A binder for this site faces a mixed chemical problem. The target, an ACB domain-containing protein, presents a largely helical surface where glutamates lie beside leucines and a methionine. Covering nonpolar side chains is usually favorable, but covering a carboxylate costs it its water, so the binder must offer hydrogen bonds in return.

The target sequence is: MSLDNRFQKVADEIRRLKTKPDDEDLLEIYGLYKQATMGDINRDRSLLSIEDLKGRAKWEAWHLMKGIKQDEAKEQYIYKAQKLIEEIGLK

The starting binder, a nanobody of 114 residues, is: QVQLVESGGGLVQAEGSLRLSCLVSGDISGFGAIGWYRQAPGKQREFVARIIGSGTTNYADSVRGRFTISKDNSKKTLYLQMGSLQPEDTAVYYCRLQRYGSYWGQGTQVTVSS

A model of the two together, with the target as the first chain:
């Protein structure tokens, strides 16, 4: 199975987790997903409202991934997603 | 106030290995990043490796395959295993915690002789 197919498979599966992961795991998986699909962050933090706490947390999560190549981010996404699936289970 | 203290630097011959440690006074298991940077004489400080969140890693291209970053949350310690060392790896190595801002250690010298 190709890297892209493995990546898409776990991305679909993550939507079927029995329970919601904690916020820290959600931010990590979000950042990896953005790095894997879009590469380095291309949005300026200063464009976000200071009151948009969720948007700013997501920005930070993606920004921390800067420099990871897209294919490497896919591999690390797959690893992290599989760990969450093992810990939580699928519907 | 978080304190970071690096150790394990020293003099090593080319192709040798060295393990750096960074002891952190606070928790390192939460979301954010903890990693290593280095500064060679006359150069700007550059990124080496970091761990993000629970274990996502990133490495600079110049060290990929030769260096391994890891941490032990219970010991509040970050590690850098450096292998296949070359003279170009000579630098002061700094530990950095990125969470609610940025915290730096004072650095540890690594010198690789030919």
């Amino acid at each position: 199975m190709s890297l892209d197919n493995r990546f898409q498979k776990v991305a679909d599966e993550i939507r079927r987790l029995k329970t919601k992961p904690d916020d820290e795991d959600l931010l990590e998986i979000y950042g990896l997903y953005k790095q894997a699909t879009m590469g380095d962050i291309n949005r300026d933090r200063s464009l976000l409202s200071i009151e948009d706490l969720k948007g700013r947390a997501k920005w930070e999560a993606w920004h921390l991934m800067k420099g990871i190549k897209q294919d490497e981010a896919k591999e690390q996404y797959i690893y992290k997603a599989q760990k969450l699936i093992e810990e939580i289970g699928l519907k | 106030q978080v304190q970071l203290v690096e150790s394990g630097g020293g003099l090593v011959q080319a192709e040798g290995s060295l393990r750096l440690s960074c002891l952190v006074s606070g928790d390192i298991s939460g979301f954010g990043a903890i990693g290593w940077y280095r500064q060679a004489p006359g150069k700007q400080r550059e990124f080496v490796a970091r761990i993000i969140g629970s274990g996502t890693t990133n490495y600079a291209d110049s060290v990929r395959g030769r260096f391994t970053i890891s941490k032990d949350n219970s010991k509040k310690t970050l590690y850098l295993q450096m292998g296949s060392l070359q003279p170009e790896d000579t630098a002061v190595y700094y530990c950095r915690l990125q969470r609610y801002g940025s915290y730096w250690g004072q650095g540890t010298q690594v010198t690789v002789s030919s």

Residues are numbered sequentially along each chain, not by an antibody scheme. Nothing here is measured: the structures are predicted, and each effect on binding reflects a model's assessment of the interface.

At the start, the binder's CDR1 lays Phe31 against the target helices. In CDR2, Ile52 covers the target's Leu64 and Met65, while Ser54 and Thr56 hydrogen-bond to its Glu28. Each round mutates the running best, initially this design, and is compared with it.

## Round 1: G30Q

With G30Q, predicted affinity decreases sharply. The binder's Gly30, in CDR1, only grazes the target's Glu24. Glutamine could in principle donate a hydrogen bond to that carboxylate, but the model cannot place the variant with confidence, so there are no new contacts to explain the loss.

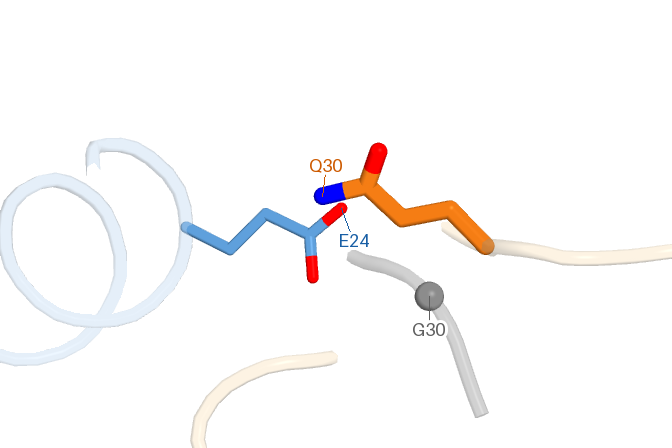
G30Q laid onto the earlier design's pose near Glu24, with the old side chain in gray, the new one in orange and target residues in blue. These views use one predicted model apiece and draw its polar contacts as dashes; the text counts only contacts that most of the models share.

## Round 2: Q98R

Q98R comes out far behind in the prediction. The binder's Gln98, in CDR3, lightly brushes the target's Leu64, and the arginine variant has no reliable pose. A longer, positively charged side chain may be a poor neighbor for this leucine.

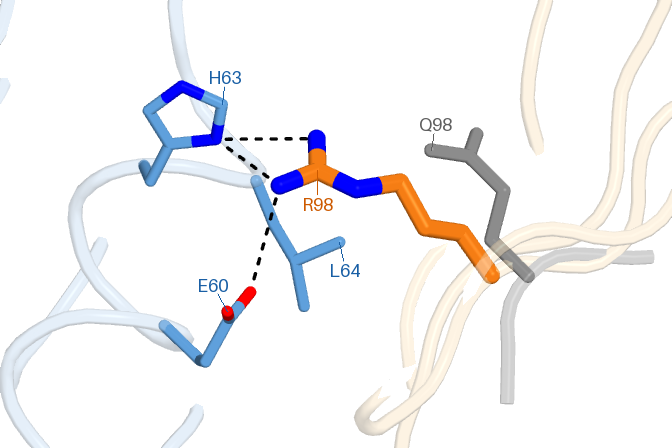
Q98R with the target's Glu60, His63 and Leu64.

## Round 3: T56I

The modelled interface deteriorates with T56I. In CDR2, Thr56 hydrogen-bonds to the target's Glu28 through both backbone and side chain, and rests against Leu32 and Met65. Isoleucine keeps the branched shape but lacks the hydroxyl. Its pose is uncertain, though leaving the carboxylate short of a partner is a plausible cost.

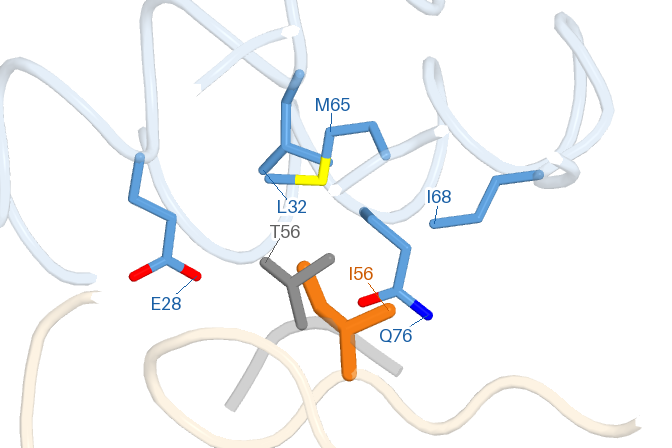
T56I with the target's Glu28, Leu32, Met65, Ile68 and Gln76.

## Round 4: G30H

G30H is much less likely to bind, by the model. An imidazole ring replaces the CDR1 glycine at the fringe of the target's Glu24, and again no dependable pose emerges. Two polar side chains have now fared badly here in the starting design, for reasons that glycine's faint contact does not reveal.

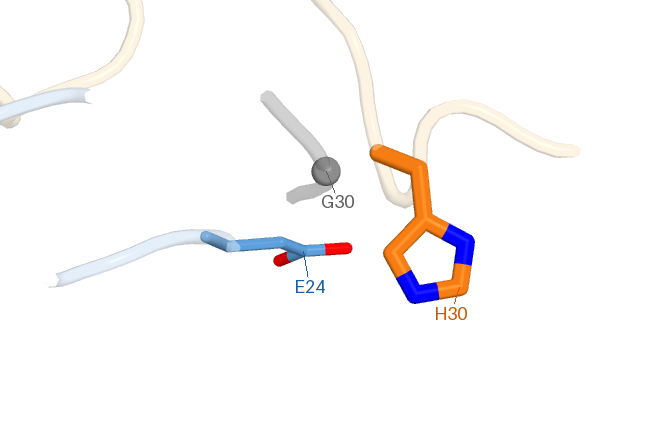
G30H laid onto the earlier design's pose, beside the target's Glu24.

## Round 5: F31L

Predicted affinity decreases with F31L. The binder's Phe31 spreads across the target's Glu24, Leu27, Glu28, Ala61 and Leu64, a patch of nonpolar side chains and glutamate stems. Leucine is also hydrophobic, but smaller and not flat. The model finds no firm placement for the variant; leucine probably covers the patch less fully.

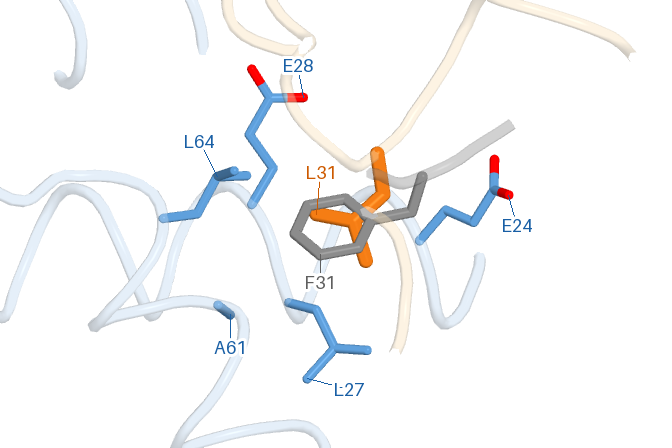
F31L with the target's Glu24, Leu27, Glu28, Ala61 and Leu64.

## Round 6: F31Y

F31Y makes the modelled interface deteriorate severely. Tyrosine retains the ring that lies against the target's Leu27, Ala61 and Leu64, adding only a hydroxyl, yet no trustworthy pose results. The hydroxyl may lack room or a bonding partner. Together with the leucine result, this suggests a spot suited to phenylalanine's size and nonpolar tip.

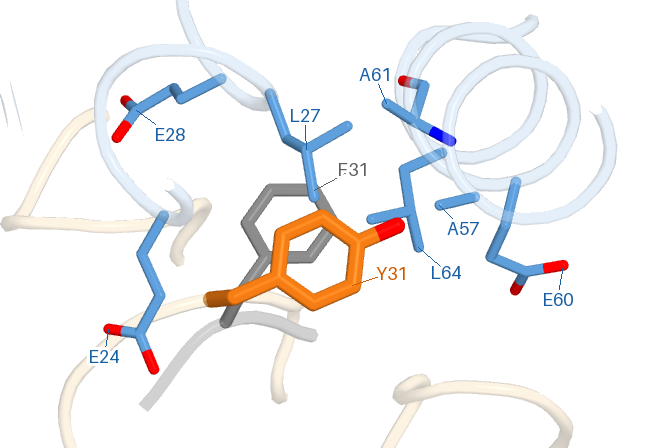
F31Y with nearby target residues, including Leu27, Glu60, Ala61 and Leu64.

## Round 7: Q98E

Q98E comes out ahead in the prediction and becomes the running best. Glutamate makes the same glancing contact with the target's Leu64 that glutamine did, so the contacts do not explain the gain. Since the two are nearly the same shape and arginine fared badly, one inference is that this CDR3 position prefers negative charge, although no salt bridge appears.

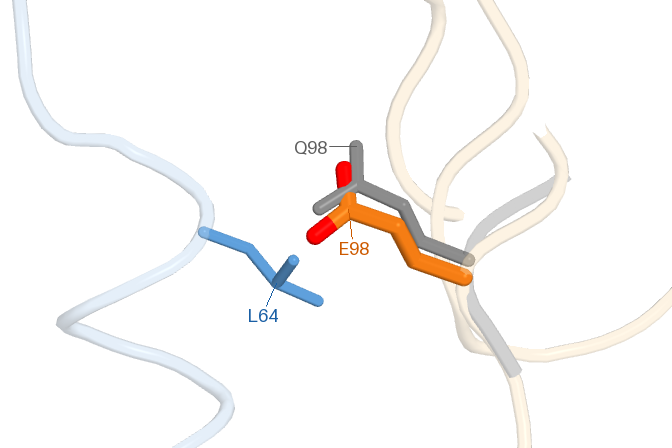
Q98E beside the target's Leu64.

## Round 8: Y100G

Adding Y100G makes the binder more likely to bind, by the model, and the mutation joins Q98E in the running best. Neither tyrosine nor glycine at this CDR3 position holds a steady contact with the target. The benefit is presumably indirect: removing the ring and freeing the backbone may let the loop settle differently.

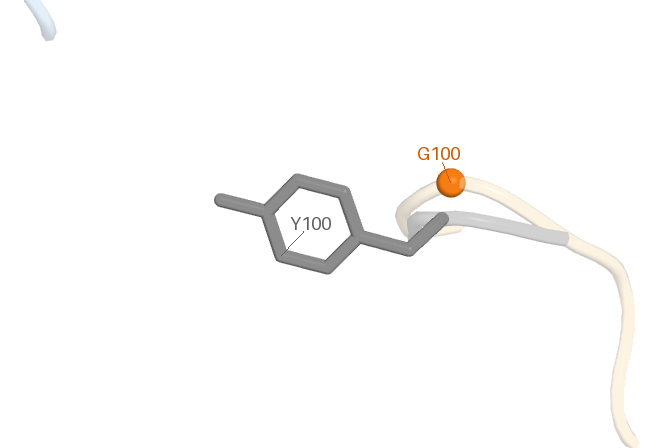
Y100G, with no target residue close enough to be drawn.

## Round 9: S54N

S54N brings a large decrease in predicted affinity. In CDR2, Ser54 hydrogen-bonds to the target's Glu28 through its backbone, and to both Glu28 and Lys80 through its hydroxyl. Asparagine can also donate and accept, but the variant cannot be confidently positioned. Its larger amide probably does not match the spacing that a compact hydroxyl satisfies.

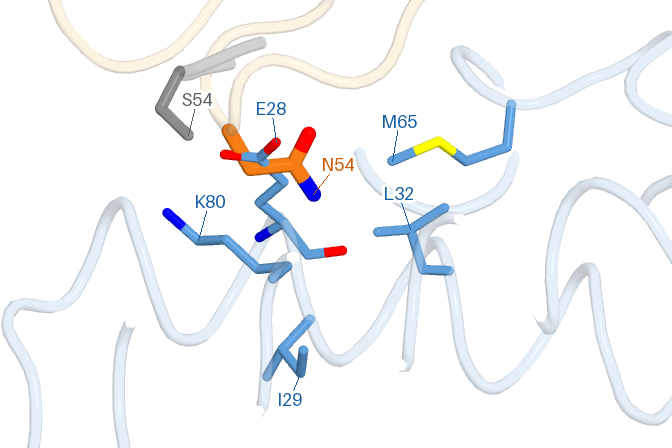
S54N laid onto the earlier design's pose, near the target's Glu28, Ile29, Leu32, Met65 and Lys80.

## Round 10: R50T

The prediction puts R50T far behind. The binder's Arg50, in CDR2, bonded to the backbone of the target's Lys66 in the starting design, but only skims Leu64 and Lys66 in the running best. The threonine variant has no settled pose. Such light contacts do not account for so large a loss, though arginine's reach toward the target backbone may matter.

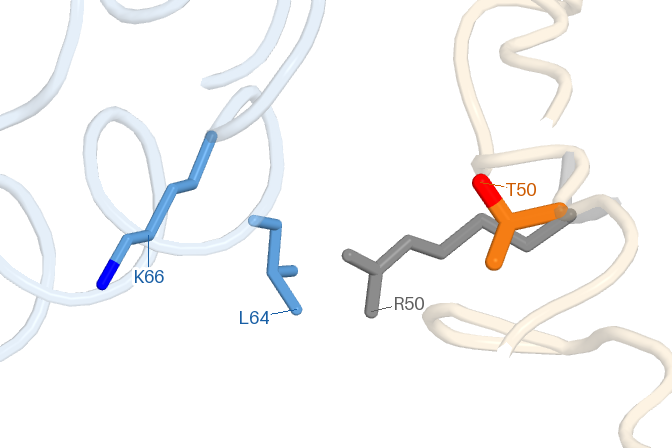
R50T laid onto the earlier design's pose, near the target's Leu64 and Lys66.

## Round 11: A33P

With A33P, the binder is far less likely to bind, by the model. Ala33, in CDR1, sets its methyl against the target's Leu64. Proline is nonpolar too, but it removes a backbone NH and restricts the chain. The pose is unresolved, so distortion of the binder near Phe31 is only a possible explanation.

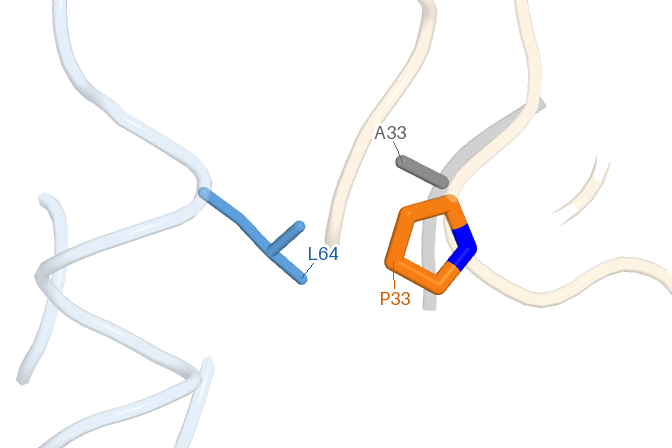
A33P laid onto the earlier design's pose, beside the target's Leu64.

## Round 12: G55T

Predicted affinity increases greatly with G55T, which enters the running best alongside Q98E/Y100G. Gly55, in CDR2, had only marginal contact with the target's Glu28 and Gln76. Threonine hydrogen-bonds to Glu28 through both backbone and side chain, and nestles against Tyr79. Three consecutive hydroxyl-bearing residues now surround one carboxylate, likely compensating it well for lost water.

Elsewhere, the backbones of the binder's Gly30 and Gly100 gain hydrogen bonds to the target's Glu24 and Glu60, respectively, while Phe31 loses contact with Glu24. The benefit may therefore include a better seating of the whole binder.

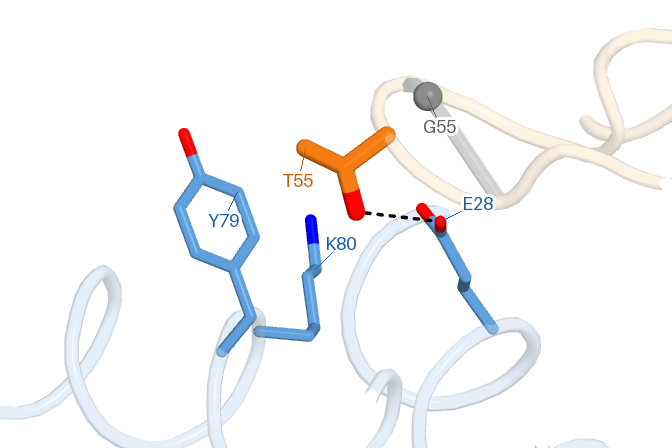
G55T with the target's Glu28, Tyr79 and Lys80.

## Round 13: T56I

Tried with Thr55 in place, T56I makes the modelled interface deteriorate drastically. Isoleucine still contacts the target's Leu32 and Met65, but merely leans on Glu28, without threonine's hydrogen bonds. The damage spreads along CDR2: Ser54 loses its bond to Lys80, and Thr55 loses its backbone bond to Glu28 and its contact with Tyr79. A new bond from the binder's Arg50 to the target's Lys66 backbone does not compensate. Both tests suggest that the Thr56 hydroxyl helps organize the loop.

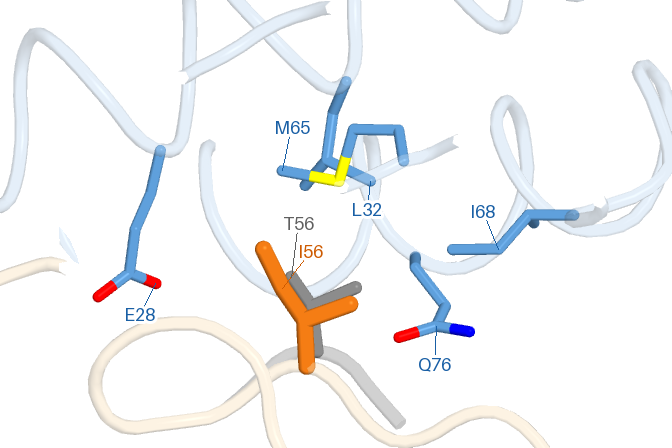
T56I with the target's Glu28, Leu32, Met65, Ile68 and Gln76.

## Round 14: G30L

G30L leaves predicted affinity essentially unchanged, and the running best keeps glycine. The backbone hydrogen bond from position 30 to the target's Glu24 gives way to a faint touch, while the binder's Phe31 regains contact with that glutamate. The two changes may offset each other. Glycine is apparently not essential in this design.

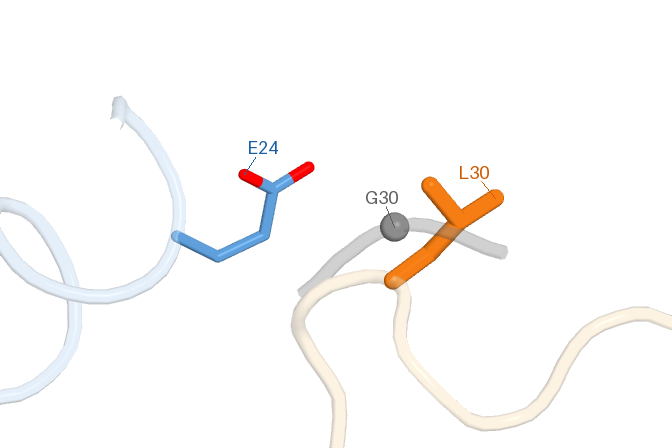
G30L beside the target's Glu24.

## Round 15: R50Y

R50Y falls far behind in the prediction. The binder's Arg50 now hydrogen-bonds to the backbone of the target's Leu64, whereas tyrosine makes no lasting contact. Gly30 also loses its bond to the target's Glu24. With both threonine and tyrosine faring badly, the position seems to need a long, flexible donor that can reach a backbone carbonyl.

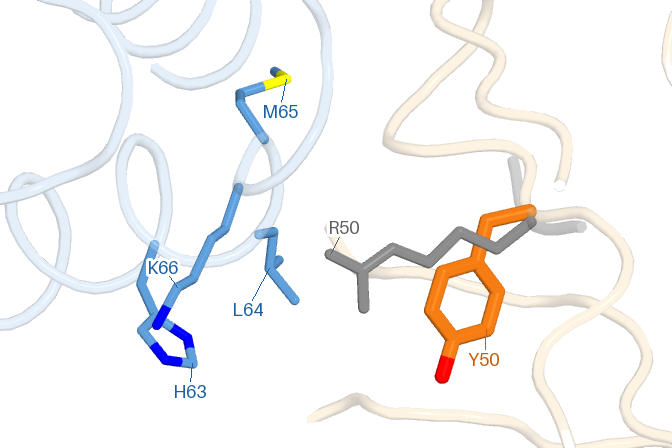
R50Y with the target's His63, Leu64, Met65 and Lys66.

## Round 16: R99P

Predicted affinity decreases with R99P. In CDR3, proline sits more closely against the target's Glu60 than Arg99 did, and in CDR2, Asn58 gains a bond to the Lys66 backbone. However, the binder loses the bond from Arg50 to the target's Leu64 backbone, the Glu98 contact with Leu64, and the bond from Gly100 to Glu60. Stiffening the loop seems to buy a local contact at its neighbors' expense.

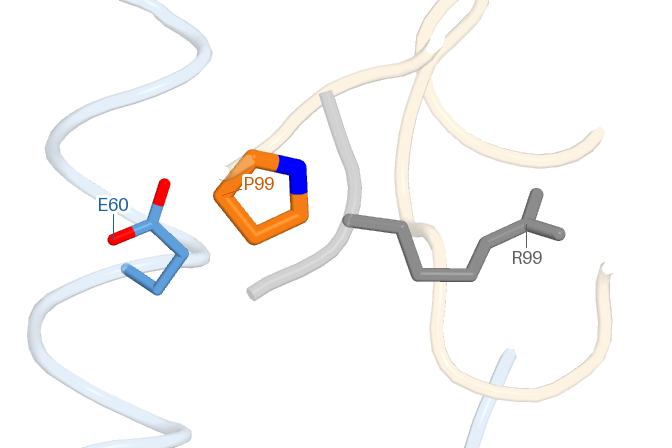
R99P beside the target's Glu60.

## Round 17: G30R

G30R comes out about level in the prediction and is not carried forward. Despite its positive charge, arginine forms no salt bridge with the target's Glu24 and only grazes it. As with leucine, the backbone bond disappears and the binder's Phe31 regains contact with Glu24. Glutamine and histidine were tested in the starting design, so their large losses may reflect that background as much as their own chemistry.

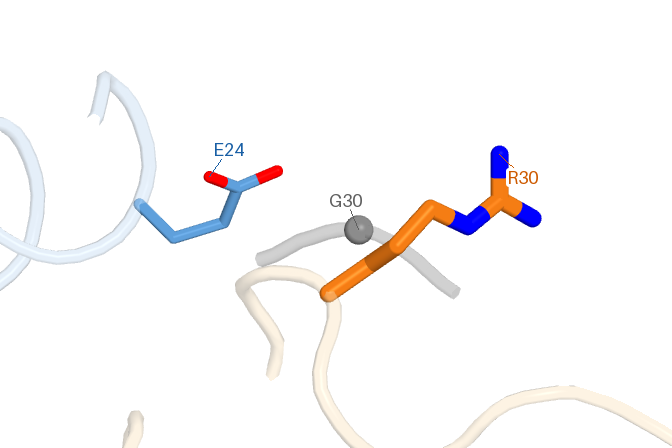
G30R beside the target's Glu24.

## The resulting design

The overall best carries G55T/Q98E/Y100G. It comes out far ahead of the starting design in the prediction, with a confidently modelled interface.

Its sequence is: QVQLVESGGGLVQAEGSLRLSCLVSGDISGFGAIGWYRQAPGKQREFVARIIGSTTTNYADSVRGRFTISKDNSKKTLYLQMGSLQPEDTAVYYCRLERGGSYWGQGTQVTVSS

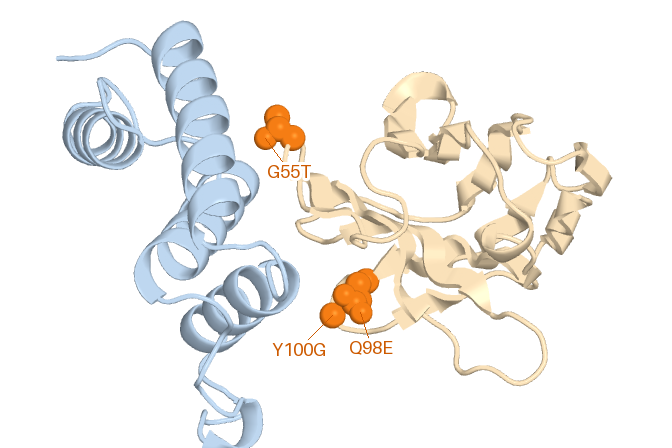
The whole final complex, with the target in pale blue, the binder in pale orange and the side chains that differ from the start as orange spheres.

## What this target wants

The predictions favor small hydroxyl-bearing side chains around the target's Glu28. The binder's Ser54, Thr55 and Thr56 each bond to it through backbone and side chain, while the threonines also cover the target's Tyr79, Leu32 and Met65. Beside this polar center, the model prefers phenylalanine at binder position 31, which shares the target's Leu64 with Ala33 and Ile52, and arginine at 50 to reach the target backbone. In CDR3, it favors glutamate at 98 and glycine at 100, for reasons the contacts leave partly open.

The predictions argue against isoleucine at 56, asparagine at 54, leucine or tyrosine at 31, threonine or tyrosine at 50, arginine at 98, and proline at 33 or 99. No side chain tried at position 30 improves on glycine. The largest modelled gain comes where a glycine beside existing hydrogen bonds becomes a threonine, supplying both a partner for the carboxylate and a little nonpolar surface.